Single edits to a minibinder against Corynebacterium UreE

The target was the urease accessory protein UreE from Corynebacterium.

Target sequence: MIITAIDTNIYDQPEFVEGRDVIGVRFEDLVLDKRIQRVALPGGEELGLRLNHGHPILREGDVLKADDKTVFVVEIIPTDVLVITPSDIHQMGFVAHSLGNRHLPAQFSKPGELTEKAAMIVQYDHTVVSFLDEHGIEYQRTELVPPIPFRHSGHTH

Starting minibinder sequence: MSLRERLIERAMEVLGLSRSVASVVVRAVERVLLRYKLPPSRLSFPSPRPRAAAAEAIREAFRRAGRPVRESEIRRALDEFEREARRAR

Predicted complex (target, then binder):
């Protein structure tokens, strides 16, 4: 089965699910912007996505498929991350430059968004932990679904 | 039984919802946690803003479903959700 458009989201139309089981189909954050991909449903069926160029990225609750018993929706897998909270702007500059040189995808949060201080968020990696420990940089390992997919920008276009 | 399934049952009881719609409401609250970068598996409201956003998400889900809801029911649902999450830890 080939899906060429996503027209429904369960948060826009909650009544759409009435009388049916809501089943999450797990997606990693790295594949949310892929217009063409194969998707395995719980229960063994495979779907092909072939979304038009310019289609918005997949969002939590997008309806992939529905029948009289079941609604299959996008569910984003939480990622194991390091939330890095440097003590000041000088330390943030040092950390961001050092980890950026490794081509590690990163996101940043403002003070009060995720943590009291500004934070740098990267995927968990034991070598990053070693770097942070070596330099006495505060961090917390946790699970998080980042609002923007993590991407490694080192590949040539 | 998973934490999400227990939350769905609490939503059914407190908000008077079918299991299907309760699933949407619980997922909507989880979506708020993602917006505030809070772990959904630990469902917690460490400050007033994420809690207010979760309450608005429940209110909006009822509005879009064409159903009334009382503010006291919303508050009780969020309290039950946090209680269930603490029990799971």
């Amino acid at each position: 089965m080939i899906i060429t458009a996503i027209d429904t989201n369960i948060y826009d139309q909650p009544e759409f699910v009435e009388g049916r089981d809501v089943i999450g189909v797990r997606f990693e954050d790295l594949v949310l912007d892929k217009r063409i991909q194969r998707v395995a449903l719980p229960g063994g069926e495979e779907l092909g996505l072939r979304l038009n160029h310019g289609h918005p990225i997949l969002r939590e609750g997008d309806v992939l498929k529905a029948d009289d018993k079941t609604v299959f929706v996008v569910e984003i897998i939480p990622t194991d991350v390091l939330v890095i909270t440097p003590s000041d702007i000088h330390q943030m500059g040092f950390v961001a430059h050092s980890l950026g040189n490794r081509h590690l995808p990163a996101q940043f949060s403002k003070p009060g968004e995720l943590t009291e201080k500004a934070a740098m968020i990267v995927q968990y990696d034991h070598t990053v932990v070693s770097f942070l420990d070596e330099h006495g940089i505060e961090y917390q390992r946790t699970e998080l679904v980042p609002p923007i997919p993590f991407r490694h920008s080192g590949h040539t276009h | 039984m998973s934490l999400r399934e227990r939350l769905i049952e609490r939503a059914m009881e407190v908000l008077g919802l079918s299991r299907s719609v309760a699933s949407v409401v619980v997922r909507a609250v989880e979506r708020v946690l993602l917006r505030y970068k809070l772990p959904p598996s630990r469902l917690s409201f460490p400050s007033p803003r994420p809690r207010a956003a979760a309450a608005e998400a429940i209110r909006e889900a009822f509005r879009r479903a064409g159903r009334p809801v009382r503010e006291s029911e919303i508050r009780r649902a969020l309290d039950e959700f946090e209680r269930e999450a603490r029990r799971a830890r």

All structures described here, and every gain, loss or neutral effect, were computational estimates rather than measurements.

Round 1 tested A61I in helix 3 of the binder, where the alanine only grazed target P14. Set against the starting design, the variant was predicted to bind far better, and it became the current lead. The isoleucine packed against P14, and its larger nonpolar side chain probably filled space beside the proline ring that a methyl group could not. Elsewhere, binder V21 gained contact with target E18 and binder L34 with target P78, while binder V24 lost contact with P14.

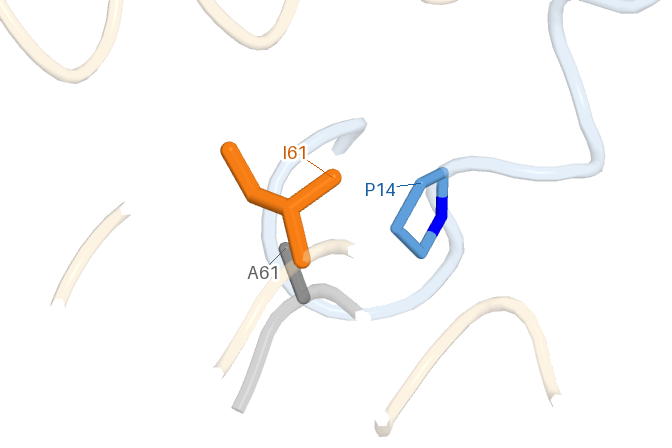
A61I beside target P14, with the old side chain in gray, the new one in orange and target residues in blue. Throughout, dashed lines are the polar contacts of just the one model drawn; the description keeps to bonds found in a majority of the models.

Round 2 tested R64P in helix 3, where the arginine lay against target D12 and P14 and formed a salt bridge with D12. The edit left a much weaker predicted binder and was dropped. No reliable bound arrangement emerged. Proline removes the charge and lacks the backbone NH needed for helical hydrogen bonding, so it may have disturbed both the contact and the helix.

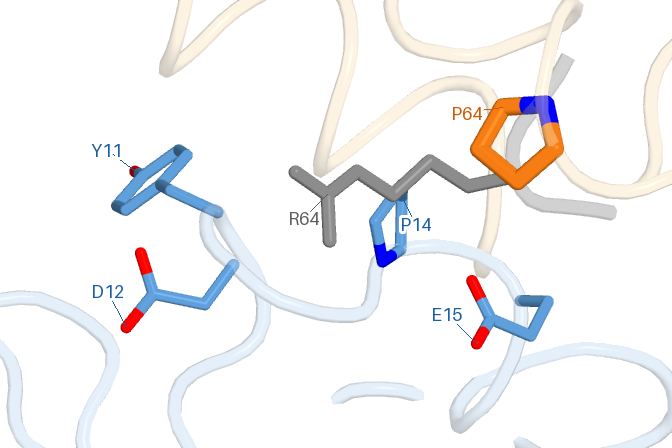
R64P with target Y11, D12, P14 and E15.

Round 3 introduced S20R in helix 2. The serine touched target V17 and hydrogen-bonded to the backbone of target V17 and R20. Per the model, the edit probably lowered affinity sharply, and it was not kept. The variant could not be placed on the target with confidence. A small hydroxyl side chain can sit close against a backbone, where arginine was likely too bulky.

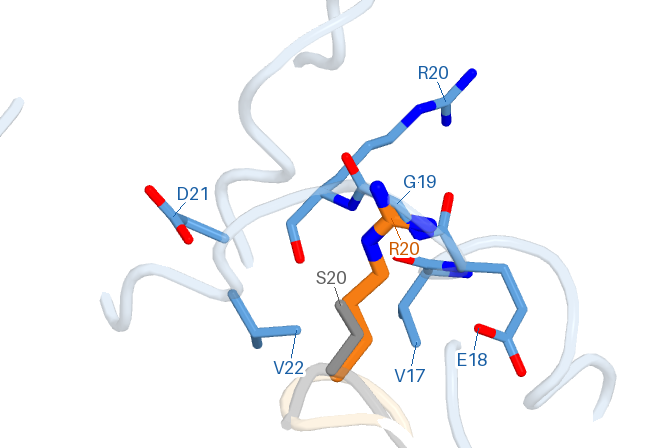
S20R laid onto the earlier design's pose, with target V17, E18, G19, R20, D21 and V22.

Round 4 tested L34H in helix 2, where the leucine rested on target P78. The prediction read as probably no real difference in affinity, and leucine stayed. The histidine made no consistent target contact, while binder I61 gained one with target Y11. The leucine's contact with P78 therefore seemed either minor or readily offset.

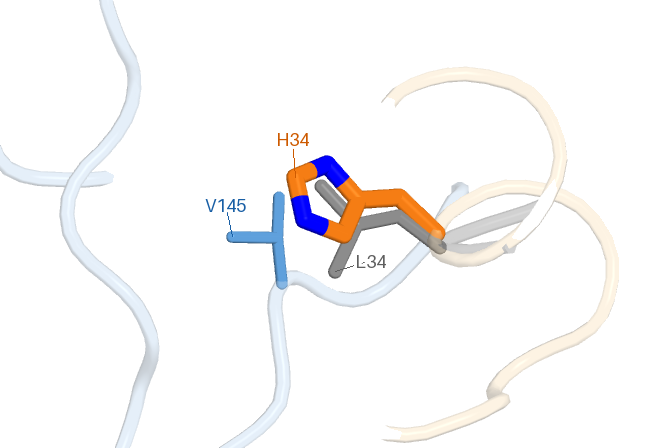
L34H near target V145, with the old binder laid onto the new pose.

Round 5 examined V24S in helix 2, where the valine packed against target I10, Y11 and V17. The variant was classed as strongly affinity-lowering in the prediction and was set aside. It yielded no dependable model of the complex. Serine is smaller and polar, and probably could not replace valine against this largely hydrophobic patch.

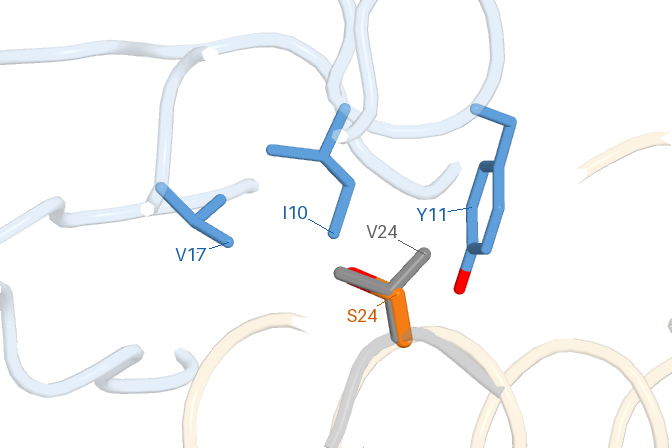
V24S laid onto the earlier design's pose, with target I10, Y11 and V17.

Round 6 tested S18V in a binder loop, where the serine hydrogen-bonded to target E18. The variant lost much of its predicted affinity and was not carried forward. Valine only brushed E18, and binder S20 lost its hydrogen bond to the backbone of target R20, although binder R49 gained contact with target G112. Removing the hydroxyl appeared to loosen a group of neighboring polar contacts.

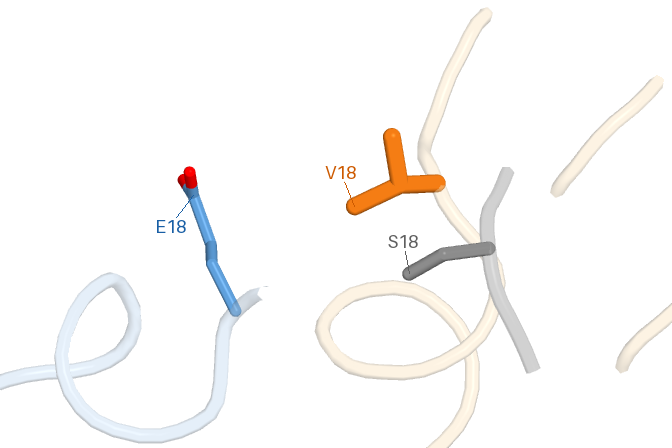
S18V beside target E18.

Round 7 returned to helix 3 with R64F, replacing the arginine that touched target P14 and paired with target D12. Compared with the current lead, the variant's modelled binding was inferior, so arginine stayed. Phenylalanine still packed against D12 and P14 but could not form the salt bridge, which suggested that the charge contributed something that packing alone did not.

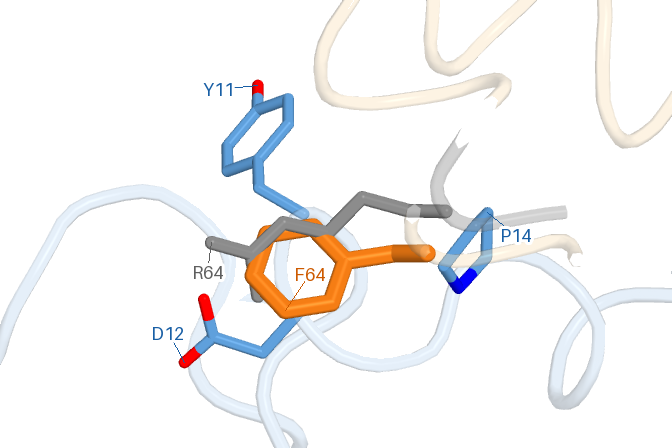
R64F with target Y11, D12 and P14.

Round 8 tested V24A at the helix 2 valine facing target I10, Y11 and V17. The edit left the binder far weaker in the prediction and was dropped. Its position on the target was uncertain. Alanine is nonpolar and favors helices, so lost side-chain volume was the likely cause, an explanation that also covered serine.

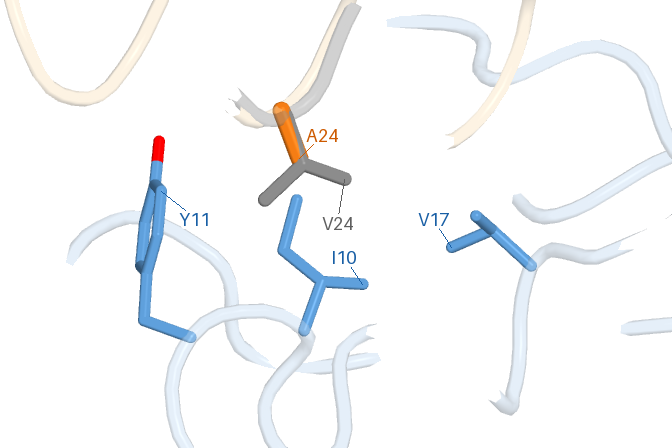
V24A laid onto the earlier design's pose, with target I10, Y11 and V17.

Round 9 introduced R64V, again replacing the arginine that contacted target D12 and P14. According to the model, the edit probably lowered affinity, and the current lead was unchanged. Valine kept both packing contacts without the salt bridge. Two hydrophobic residues of very different size had now fallen short, pointing to the missing charge, while the larger loss with proline was consistent with added backbone strain.

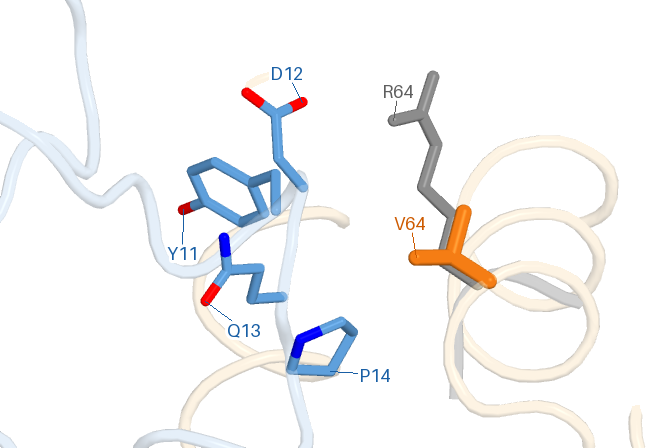
R64V with target Y11, D12, Q13 and P14, with the old binder laid onto the new pose.

Round 10 tested V24W at the valine seated against target I10, Y11 and V17. The calculation pointed to a probable large loss in affinity, and the edit was not kept. No well-defined complex was obtained. The indole ring was probably too large for the site, suggesting that hydrophobic character was useful there only at a suitable size.

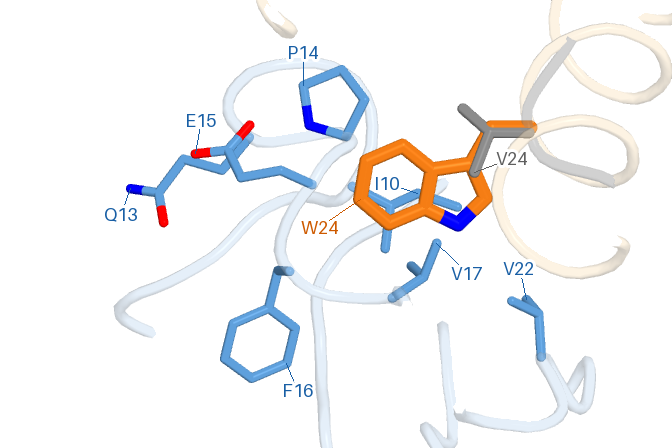
V24W laid onto the earlier design's pose, with target I10, Q13, P14, E15, F16, V17 and V22.

Round 11 tested V24I, adding one carbon to the same side chain facing target I10, Y11 and V17. The variant was rated affinity-lowering by the model, and valine stayed. Isoleucine retained those contacts and also reached target P14, but binder A28 lost its contact with target Y11. Even this small addition may have nudged helix 2 away from the surface. Together, the substitutions at this position implied a close fit around valine.

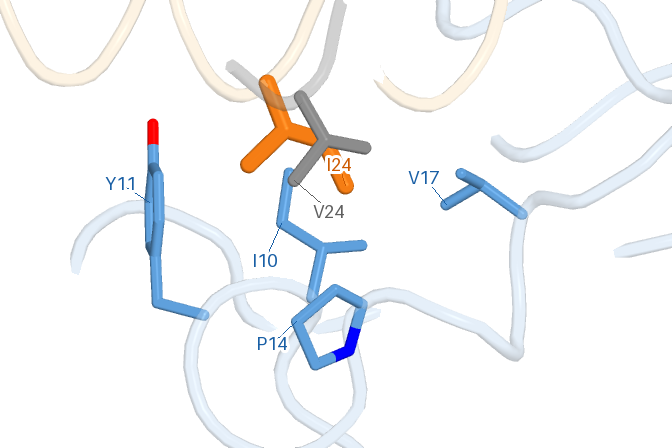
V24I with target I10, Y11, P14 and V17.

Round 12 examined A65L in helix 3, where the alanine touched target P14. The variant gained predicted affinity and became the current lead, now A61I+A65L. Leucine kept the P14 contact and extended to target E15. It probably covered more of the proline ring and the nonpolar part of the glutamate, one helical turn from binder I61.

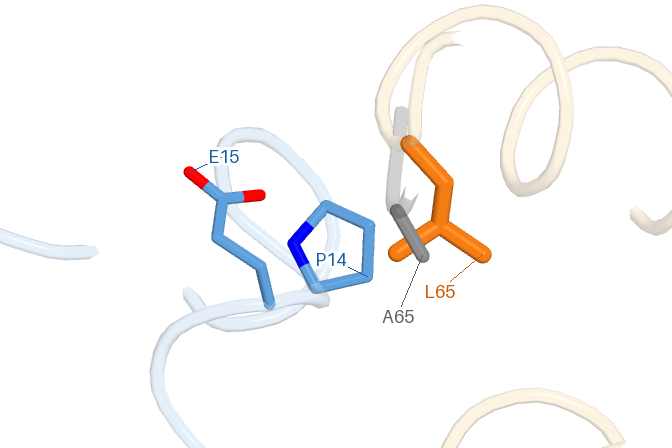
A65L with target P14 and E15.

Round 13 tested S23E in helix 2, where the serine lay against target V22. Its computed binding was indistinguishable from that of the current lead, and serine was retained. Glutamate also packed against V22. Binder S20 lost its contact with target E18 and its hydrogen bond to the backbone of target G19, and binder R27 lost its hydrogen bond to the V22 backbone. The contacts did not explain why these losses carried no evident cost.

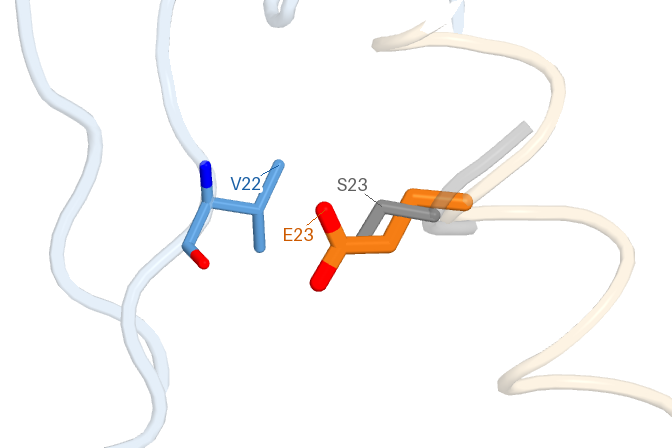
S23E beside target V22.

Round 14 introduced Y36F in helix 2, where the tyrosine had no persistent contact with the target. The edit left an about equally good predicted binder and was not adopted. Phenylalanine likewise made no lasting contact, so the hydroxyl seemed to matter little in this version of the binder.

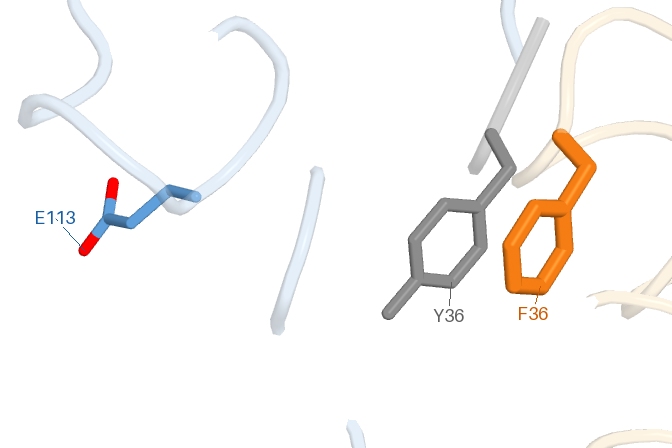
Y36F near target E113.

Round 15 tested K37G in the loop after helix 2. The lysine packed against target L114, T142 and L144 and hydrogen-bonded to target Q140. Per the model, the edit probably boosted affinity greatly, and it joined the current lead. Glycine only skimmed target T142, E143 and L144, but binder L34 gained a backbone-to-backbone hydrogen bond with target V145. Binder Y36 now packed against target L114, and binder R49 against target G112. Removing the long side chain, or allowing backbone angles that favor glycine, may have let this part of the binder settle closer to the target.

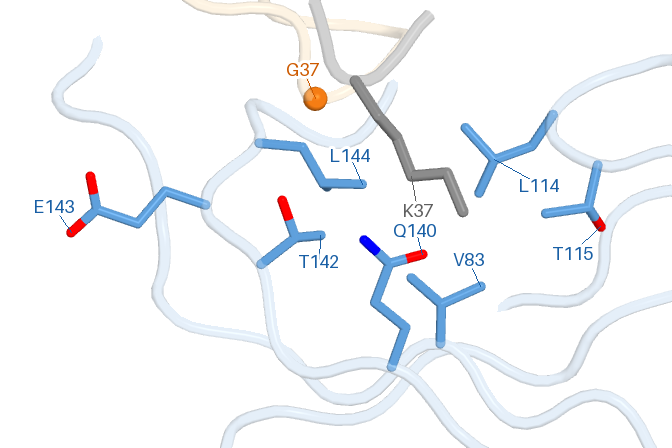
K37G with target V83, L114, T115, Q140, T142, E143 and L144.

Round 16 tested S18T at the loop serine that hydrogen-bonded to target E18. The prediction indicated probably no real change in affinity, and serine stayed. Threonine preserved the hydrogen bond and also packed against E18. Because threonine resembles valine in shape but carries a hydroxyl, the contrast with S18V supported hydrogen bonding as the important feature here.

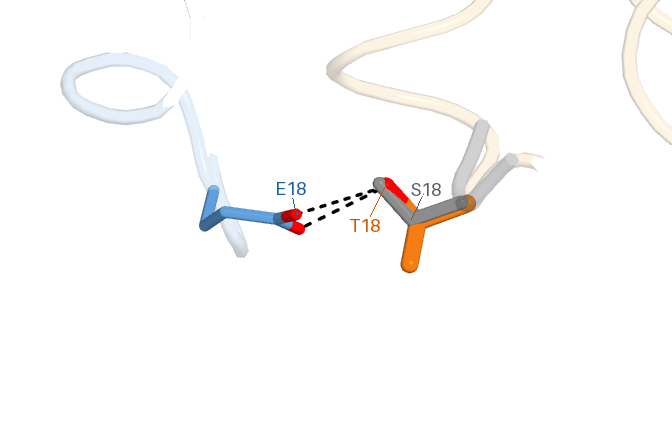
S18T beside target E18.

The best design overall was K37G+A61I+A65L, which was predicted to bind far better than the starting design and had a confidently modelled interface.

Final sequence: MSLRERLIERAMEVLGLSRSVASVVVRAVERVLLRYGLPPSRLSFPSPRPRAAAAEAIREIFRRLGRPVRESEIRRALDEFEREARRAR

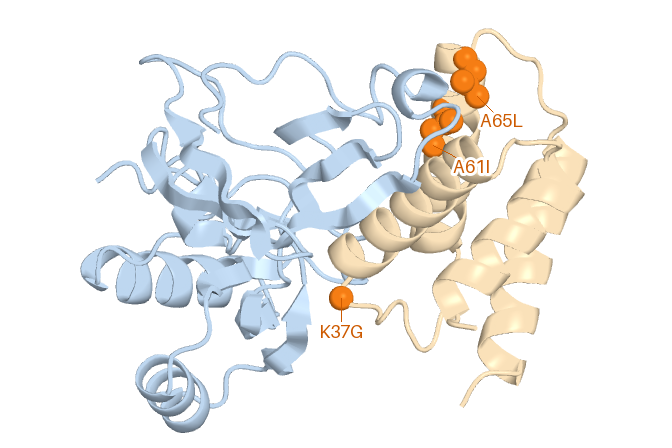
The whole final complex, with the target in pale blue, the binder in pale orange and the side chains that differ from the start as orange spheres.

Overall, the predictions favored a binder with closely fitted nonpolar side chains over the target surface from I10 to V17. Valine was preferred at binder position 24, against target I10, Y11 and V17, and both smaller and larger replacements fared worse. Around target P14 there was room for more bulk, with isoleucine at binder position 61 and leucine at 65 each preferred to alanine. Arginine was favored at binder position 64 beside target D12, probably for its charge, although the final model showed packing there without the salt bridge.

Along the target loop from E18 to R20, the predictions favored small hydroxyl residues in the binder: serine or threonine at 18 and serine at 20. Glycine was favored over lysine at binder position 37, apparently letting nearby residues engage target L114 and V145. Binder R4 and R27 formed salt bridges with target E75, and binder R27, A28 and R31 covered target Y11, but these positions were not varied. Binder positions 23, 34 and 36 each tolerated the one substitution tried, though all were tested before K37G changed the contacts of 34 and 36. The binder changes to avoid, on these predictions, were removing the hydroxyl at 18, placing a bulky residue at 20, resizing the valine at 24, and putting an uncharged residue, above all proline, at 64.